The target is the bacterial ribonuclease VapC: MKLVDTSSWVEYLRDRESEAGDTVEVLVLSGEAAWCDITLVELWQGVRGAREKRELAAMEDEIEHVPVDATVWRLASKLALRSREKGLTVPLSDLVIAACAVAHGLELEHCDKHFDALLPLAKAL

The starting binder is a nanobody: QVQLQESGGGLVQAGGSLRLSCAASGSNVSIVVAGWYRQAPGKQREFVAISKGRSTNYAGSVKGRFTISRDNAKNTVYLQMNSLEPEDTAVYYCNVYANGRHYWGQGTQVTVSA

Modelled complex:
């Protein structure tokens, strides 16, 4: 089971024939792809055309939802402070997604370099 | 139409190795997604390994022991199974997405003795 970030979901949904898109597809086909609801909101915000709308709607029933619970929010708050102390400027959503992956003990599938720095920081907290 | 033929199953002692093969035949076969699944007696069929392009995913119980690969020139999918355990005993099935459709093999028996 892996948590999949918005950056990799976009590669899959847009059928870009990329390594990230292929990775997401093998995770989906094996039943091991998951998302948290902040990722789902980002995907709806950026969805394009009728095909993507249909596919995203179908996926809401099929893809595992990982809860953004109180533990995740507390870790995300600590991560926000620690990333600022390290001079990192990252979107709020990346903080929550990284915290969600670490708090639930999941690997994160992504193609966004922000996570290269965030994940080790979150794991140390 | 695409037809799949699995081979390479059999009886092996624990700790041993087997290599399964799945040969795809038919007109202009183009394998996009390849996978191996297994079903032990009294259990549901479970995924073992799935591959597309350079990306792979393995069931947790087989990670580090099993390797999926393929030879596109021969239209053949492989599963290298090392450090076999009695719990790996099952019928192993090949599945491919090729030419716009999913295809299943008939299965090959793997039996791992203690």
């Amino acid at each position: 089971m892996k948590l999949v970030d918005t950056s990799s979901w976009v590669e899959y949904l847009r059928d870009r024939e990329s390594e990230a898109g292929d990775t997401v597809e093998v995770l989906v086909l094996s039943g091991e792809a998951a998302w948290c609801d902040i990722t789902l909101v980002e995907l709806w915000q950026g969805v394009r055309g009728a095909r993507e709308k249909r596919e995203l709607a179908a996926m809401e029933d099929e893809i595992e939802h990982v809860p953004v619970d109180a533990t995740v929010w507390r870790l995300a708050s600590k991560l926000a402070l620690r990333s600022r102390e390290k001079g990192l400027t990252v979107p709020l959503s990346d903080l929550v997604i990284a915290a969600c992956a670490v708090a639930h003990g999941l690997e994160l599938e992504h193609c966004d370099k922000h996570f290269d720095a965030l994940l080790p920081l979150a794991k140390a907290l | 139409q695409v037809q799949l033929q699995e081979s390479g199953g059999g009886l092996v002692q624990a700790g041993g190795s087997l290599r399964l093969s799945c040969a795809a035949s038919g007109s202009n076969v183009s394998i996009v997604v390849a996978g191996w699944y297994r079903q032990a007696p009294g259990k549901q069929r479970e995924f073992v390994a799935i591959s597309k392009g350079r990306s792979t995913n393995y069931a947790g119980s087989v990670k580090g022991r099993f390797t999926i690969s393929r030879d596109n020139a021969k239209n053949t999918v492989y599963l290298q199974m090392n450090s076999l355990e009695p719990e790996d005993t099952a019928v192993y099935y090949c599945n491919v997405y090729a030419n716009g459709r999913h295809y299943w093999g008939q299965g090959t028996q793997v039996t791992v003795s203690a």

Residues are numbered sequentially along each chain, not by an antibody scheme. The site is a mostly helical patch of the target, where acidic D22, E25 and E32 flank hydrophobic V26 and L29. From the binder's CDR2, I50 covers V26, L29 and S30, K52 pairs with D22 and E25, and S55 and N57 supply hydrogen bonds. V33 in CDR1 meets L29, and framework F47 meets S30 and E32.

All structures and binding effects described here are computed, not measured. Each mutant is made from and compared with the best design so far, called the reference.

## Mutant 1: S55L

The binder's S55 lies against target D22 and T23, hydrogen bonding to T23's side chain and backbone. With leucine there, the modelled interface deteriorates sharply. L55 reaches V26 but loses both hydrogen bonds, and binder I50 loses V26 and S30. A new bond from binder Y37 to the L29 backbone does not compensate. Leucine is probably too bulky here.

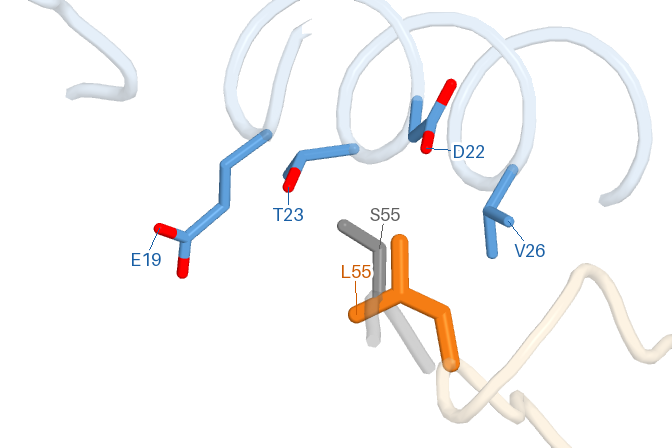
S55L beside target D22, T23 and V26, with the old side chain gray, the new one orange and target residues blue. Only one of the repeated predictions is pictured each time, with dashes for its possible hydrogen bonds; the text counts only contacts that most of the models share.

## Mutant 2: K52R and N57Q

Binder K52 forms salt bridges with target D22 and E25, while N57 hydrogen bonds to S30 and E32. The double mutant is predicted to bind much more weakly. It has no reliable pose, so its contacts cannot be read. Both mutations preserve chemistry but lengthen the side chain, which may spoil the fit.

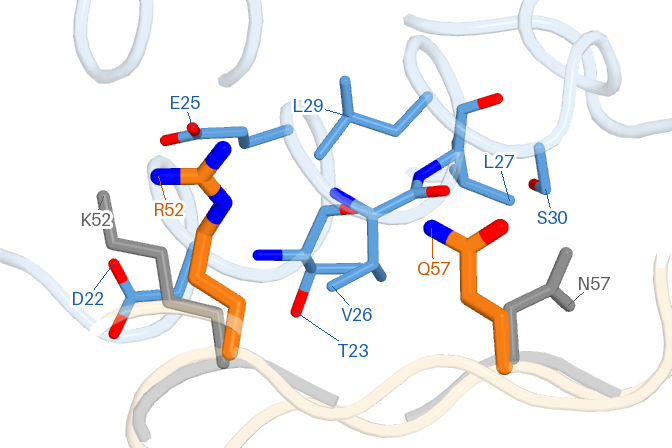
K52R and N57Q, laid onto the earlier pose, near target D22, E25 and S30.

## Mutant 3: G53R, S55A and N57Y

Binder G53 only grazes target D22, S55 bonds to T23, and N57 bonds to S30 and E32. The modelled interface improves, and this mutant becomes the reference.

R53 forms a salt bridge with D22 and touches E17. A55 fits against D22 and V26. Y57 spreads over K2, L27 and E32, hydrogen bonding to E32 and the M1 backbone, though binder I50 loses S30. The added positive charge and broad aromatic surface are both plausible contributors, but their effects cannot be separated. The hydrogen bonds of S55 appear dispensable in this combination.

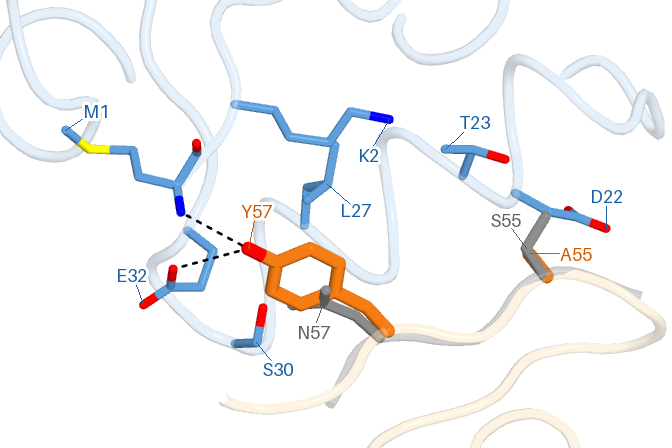
N57Y and S55A among target M1, K2, D22, T23, L27 and E32.

## Mutant 4: K52N and Y57R

These mutations replace the binder lysine that bridges target D22 and E25 and the tyrosine that covers K2, L27 and E32. The result is far inferior by the score, with no dependable pose. Lost salt bridges could be responsible, as could exchanging a ring for a positive charge near the target's K2.

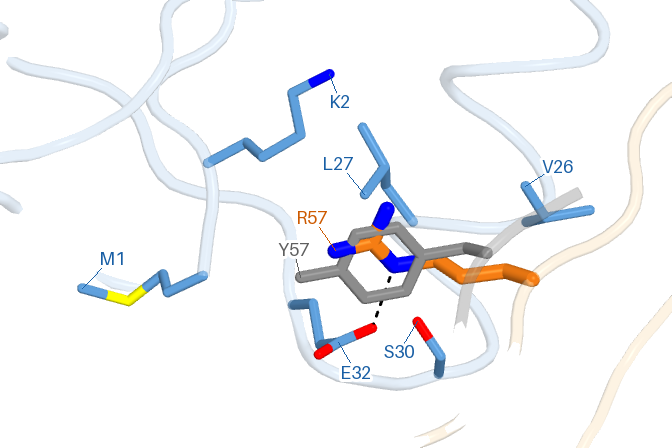
Y57R near target M1, K2, L27 and E32.

## Mutant 5: K52R, R53Y and Y57S

Binder K52 and R53 both pair with target D22, K52 also with E25, and Y57 reaches M1, K2, L27 and E32. Changing all three is expected to hurt badly. The prediction settles on no clear pose. Position 53 loses its charge and 57 most of its surface, either of which could matter, as could the larger residue at 52.

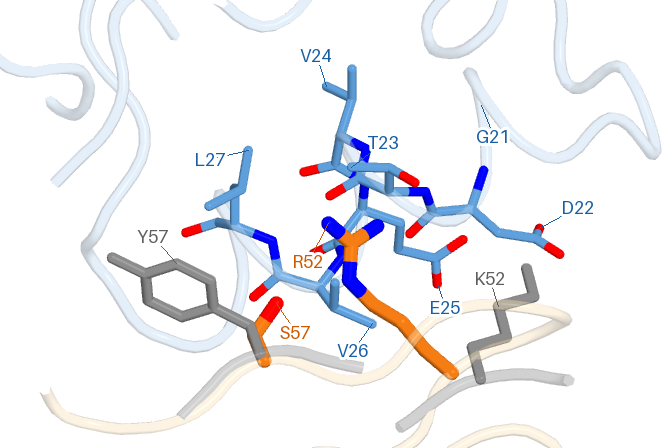
K52R and Y57S, laid onto the earlier pose, near target D22, E25 and L27.

## Mutant 6: R54E and A55S

Binder R54 just brushes target E19, and A55 rests on D22 and V26. Predicted binding is much weaker, and the pose is uncertain. Serine at 55 was compatible with the starting pose, so suspicion falls on E54, which may be repelled by the target's acidic E17, E19 and D22.

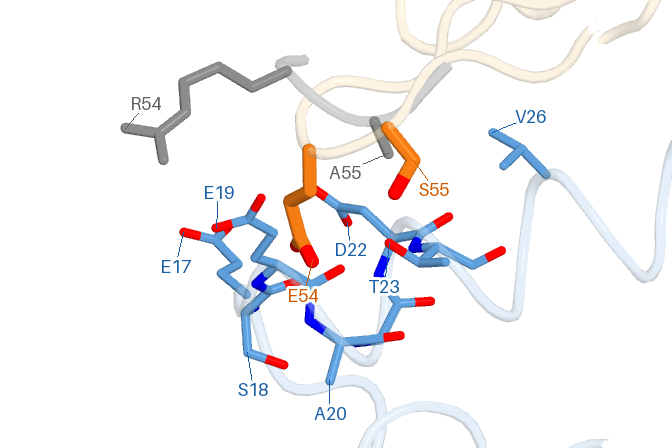
A55S and R54E, laid onto the earlier pose, near target E17, E19, D22 and T23.

## Mutant 7: K52F and Y57L

Hydrophobic side chains replace binder K52, the partner of target D22 and E25, and Y57, which bonds to M1 and E32. The modelled interface deteriorates severely, leaving no trustworthy pose. Neither new side chain can hydrogen bond, so the likely cost is leaving polar target groups without partners.

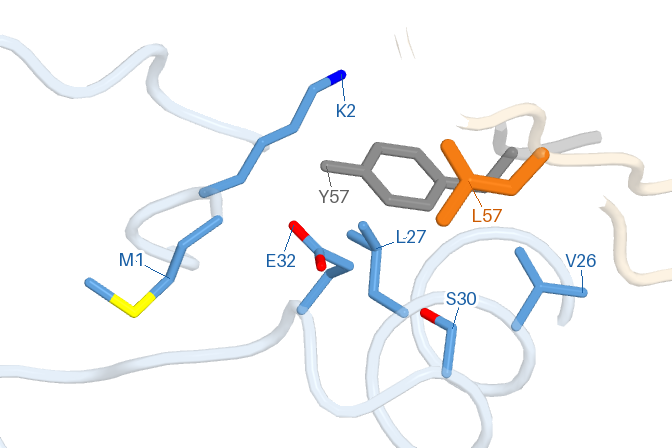
Y57L near target M1, K2, L27 and E32.

## Mutant 8: V29I and H102F

Neither binder V29 in CDR1 nor H102 in CDR3 touches the target consistently. This mutant is predicted to bind more tightly and becomes the reference. I29 still makes no lasting contact, but F102 now lies against the target's L29. A nonpolar ring covering a leucine is the likelier source of the gain, although an indirect effect of V29I remains possible.

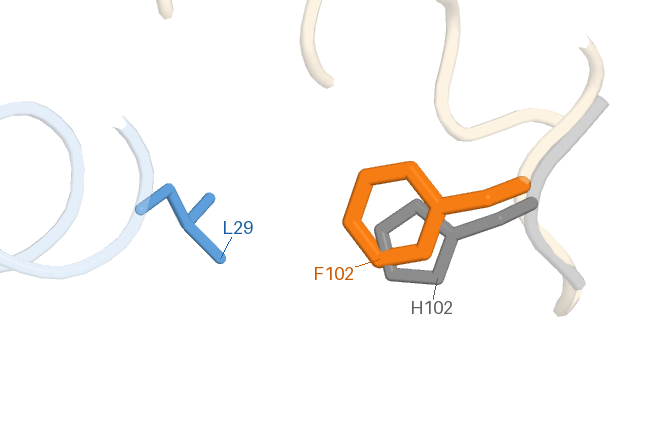
H102F beside target L29.

## Mutant 9: I50V, S51I and F102H

Binder I50 covers target V26 and L29, S51 grazes V26, and F102 meets L29. By the score, the triple mutant is far inferior. V50 keeps only V26, H102 leaves the interface, and I51 adds no contact. Binder F47 and A55 also lose E32 and T23 respectively, while R53 gains a salt bridge with E17. Removing two hydrophobic partners from L29 probably outweighs that extra charge pair.

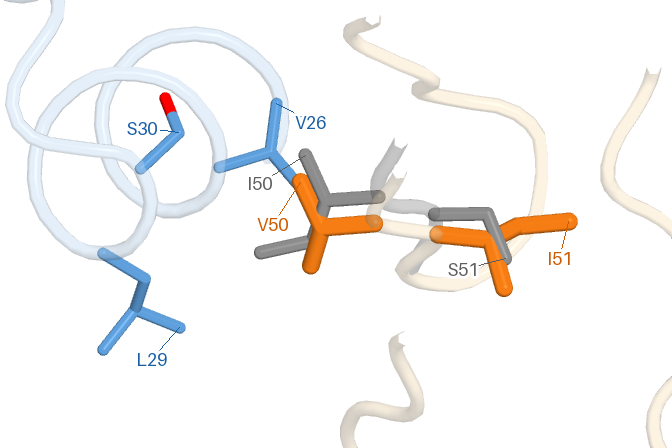
I50V and S51I near target V26, L29 and S30.

## Mutant 10: K52N

This mutation alone removes the binder lysine that pairs with target D22 and E25. Predicted binding is essentially unchanged, and the reference stays.

N52 hydrogen bonds to E25 and the D22 backbone and touches V26. Binder R53 loses its salt bridge, but the R54 backbone bonds to D22, and Y37 bonds to the L29 backbone. Hydrogen bonds can apparently stand in for the charge pairs. This points to Y57R as the main problem in mutant 4, although the background differs.

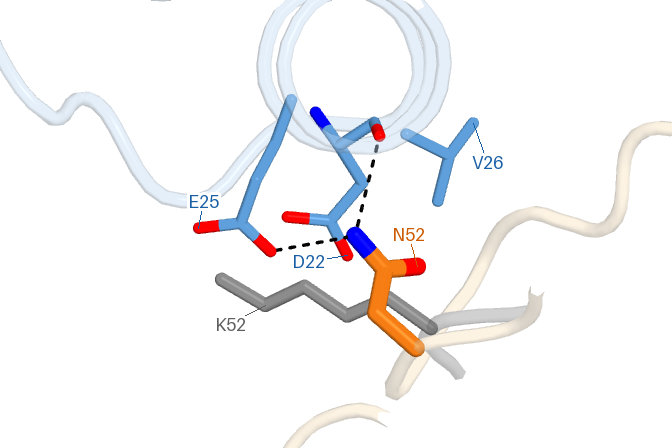
K52N beside target D22, E25 and V26.

## Mutant 11: R54Y and A55H

Binder R54 is at the fringe of target E19, while A55 sits against D22, T23 and V26. Rings at both positions are expected to hurt greatly, and no convincing pose emerges. Histidine may crowd the helix at 55, as leucine seemed to, though R54Y could also contribute.

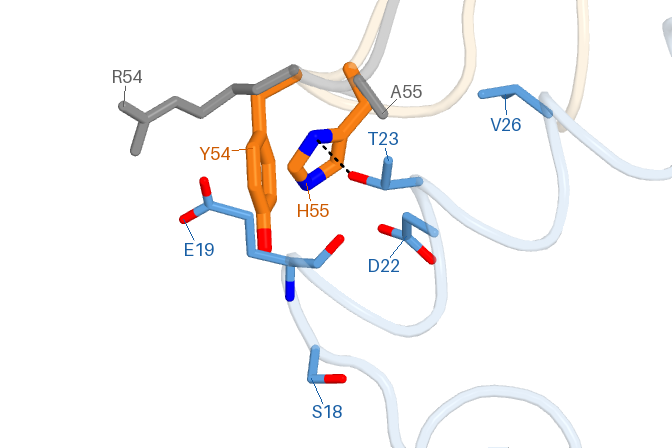
A55H and R54Y near target E19, D22, T23 and V26.

## Mutant 12: K52Y and R53K

Binder K52 bridges target D22 and E25, and R53 pairs with D22. The modelled interface deteriorates markedly. K53 keeps the D22 salt bridge, whereas Y52 lies on D22, E25 and V26 without polar bonds. Binder I50 regains S30, but A55 loses T23 and Y57 loses its bond to E32. A ring at 52 probably serves the acids poorly and disturbs the loop, though R53K is not tested separately.

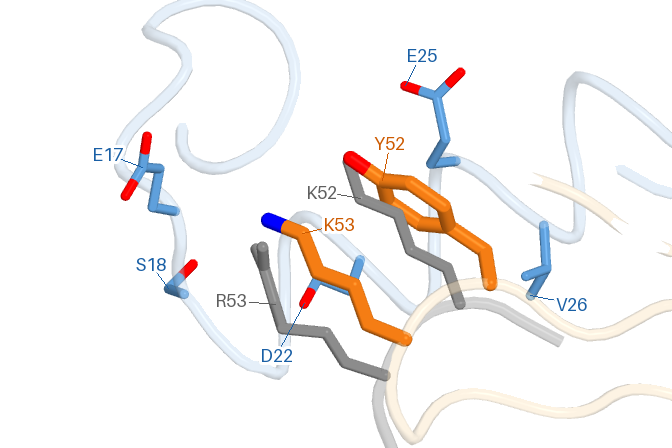
K52Y and R53K near target E17, D22, E25 and V26.

## Mutant 13: I31T

Binder I31, in CDR1, has no persistent contact with the target. The threonine mutant is superior by the score and becomes the reference. T31 makes no steady contact either, but elsewhere binder V33 gains target E25, I50 regains S30, and Y97 meets L29. The effect seems indirect: a smaller, more polar residue may let the neighbouring loops settle closer to the helix.

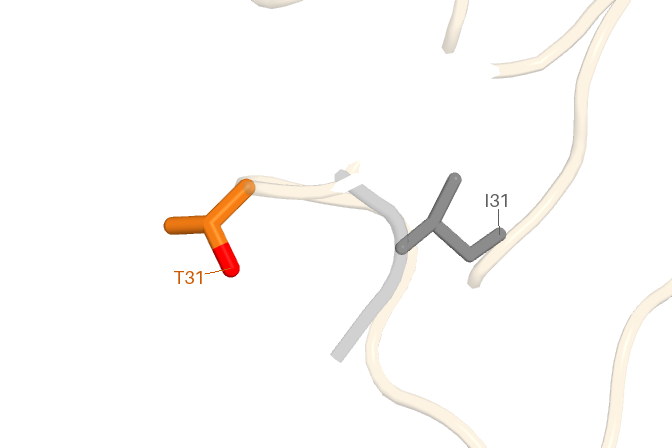
I31T, with the old binder laid onto the new pose and no target residue close enough to draw.

## Mutant 14: I50R, R54K and Y97W

In the reference, binder I50 covers target V26, L29 and S30, R54 now forms a salt bridge with E19, and Y97 touches L29. The mutant is predicted to bind more weakly. R50 keeps V26 and L29 and hydrogen bonds to S30, W97 keeps L29, and K54 lets go of E19. Binder F47 loses E32. Placing a charge on the hydrophobic patch is one plausible cost, but the three mutations are confounded.

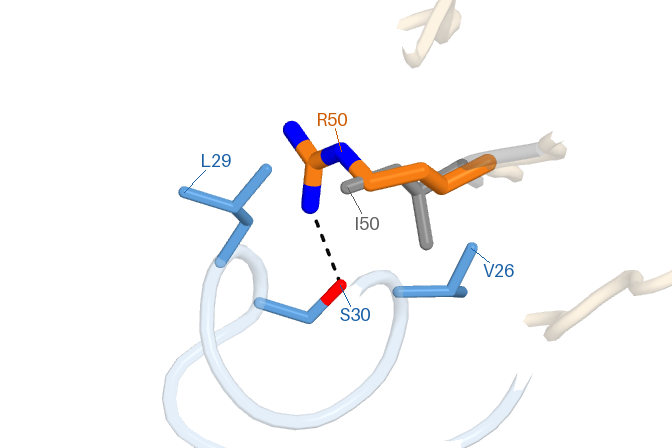
I50R beside target V26, L29 and S30.

## Mutant 15: V33I and S51W

Binder V33 rests on target E25 and L29, while S51 scarcely reaches V26. Enlarging both is expected to hurt substantially. Their contacts stay the same, and binder R54 loses its salt bridge with E19. That small change hardly explains the result; tryptophan may strain the base of CDR2.

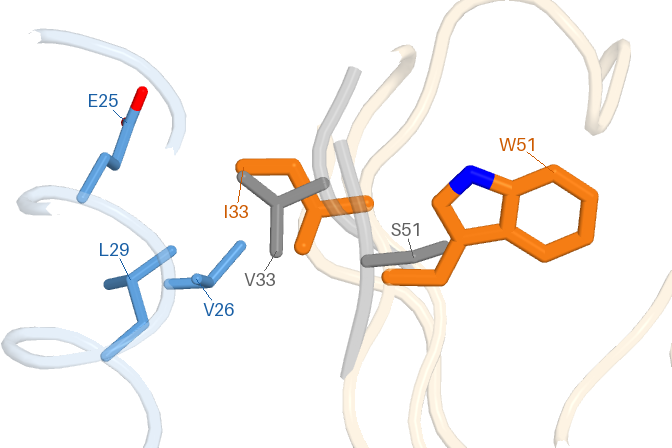
V33I and S51W near target E25, V26 and L29.

## Mutant 16: N28D, Y57V and F102M

Binder N28 has no steady contact, Y57 spans target M1, K2, L27 and E32, and F102 covers L29. The modelled interface deteriorates. D28 stays out of contact. V57 touches V26, L27 and E32 but loses K2 and both hydrogen bonds, and M102 barely reaches L29. Although binder V33 gains V26, the loss of two well-placed rings probably dominates.

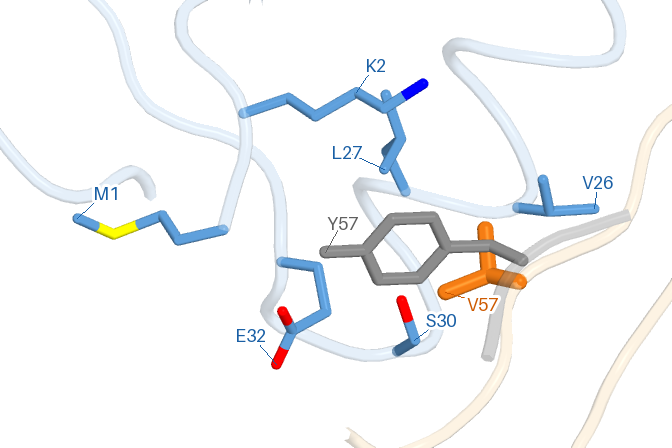
Y57V near target M1, K2, V26, L27 and E32.

## Mutant 17: Y97L and F102I

Both of these binder CDR3 rings lie against target L29. With aliphatic replacements, predicted binding is far weaker. The pose shifts: L97 moves to target Y12 and V28, and I102 touches V28, L29 and E62, bonding to E62 through its backbone. Binder Y37 and N95 gain contacts, but R53 and R54 lose their salt bridges and F47 loses E32. The rings may help hold the binder where CDR2 can reach the acids.

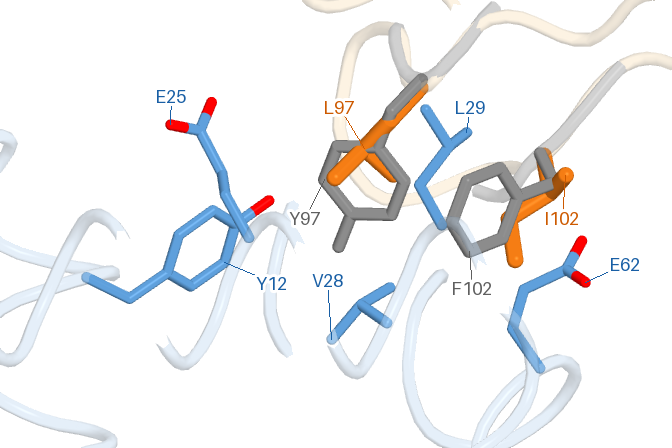
F102I and Y97L near target Y12, V28, L29 and E62, with the old binder laid onto the new pose.

## Mutant 18: R54K

Binder R54 forms a salt bridge with target E19. Lysine is expected neither to help nor to hurt, so the reference stays. K54 makes no steady contact, suggesting that this peripheral bridge is worth little. The loss in mutant 14 therefore more likely comes from I50R, Y97W or both.

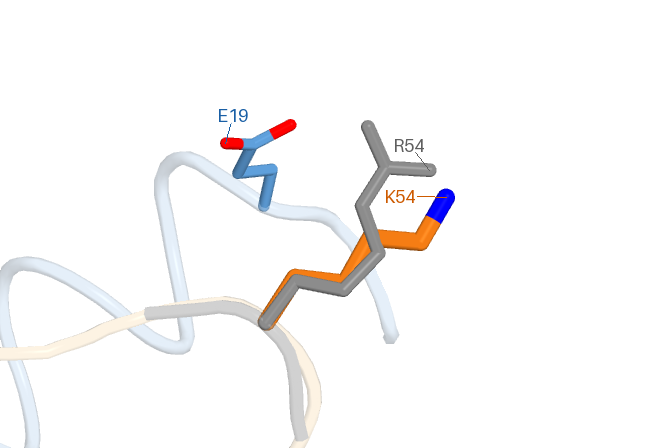
R54K near target E19.

## What the target wants

The best design is mutant 13, which carries V29I, I31T, G53R, S55A, N57Y and H102F. It has a confidently modelled interface and is predicted to bind much more tightly than the start.

Its sequence is: QVQLQESGGGLVQAGGSLRLSCAASGSNISTVVAGWYRQAPGKQREFVAISKRRATYYAGSVKGRFTISRDNAKNTVYLQMNSLEPEDTAVYYCNVYANGRFYWGQGTQVTVSA

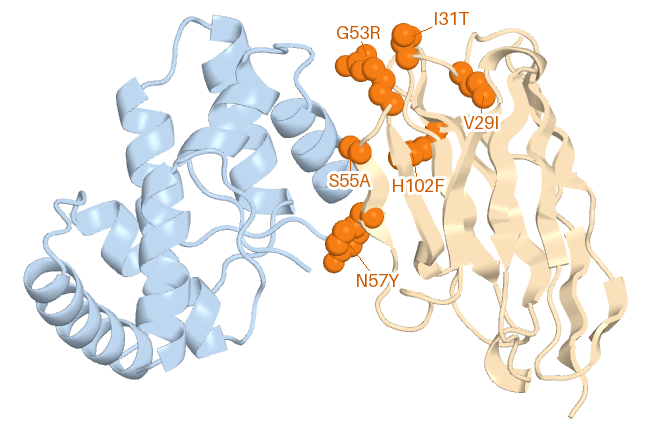
The final complex, with the target pale blue, the binder pale orange and side chains that differ from the start as orange spheres.

The predictions favor hydrophobic cover for the target's L29 and V26. Binder V33, I50, Y97 and F102 surround L29, with I50 also covering V26 and framework F47 lying against S30 and E32. They also favor tyrosine at binder 57, whose size and hydroxyl suit the target's M1, K2, L27 and E32.

Opposite the target's acidic D22 and E25, the preferred binder residues are lysine or asparagine at 52 and a positive residue, best supported as arginine, at 53. Arginine and lysine serve equally at 54. Position 55 should stay small, and threonine is favored over isoleucine at 31, outside the contact surface.

The changes to avoid in the binder are bulk at 51 or 55, arginine or a ring at 52, an acid at 54, shortening or charging I50, and removing the rings at 57, 97 or 102. Most of these cautions come from combined mutations, so they are less certain for any single position.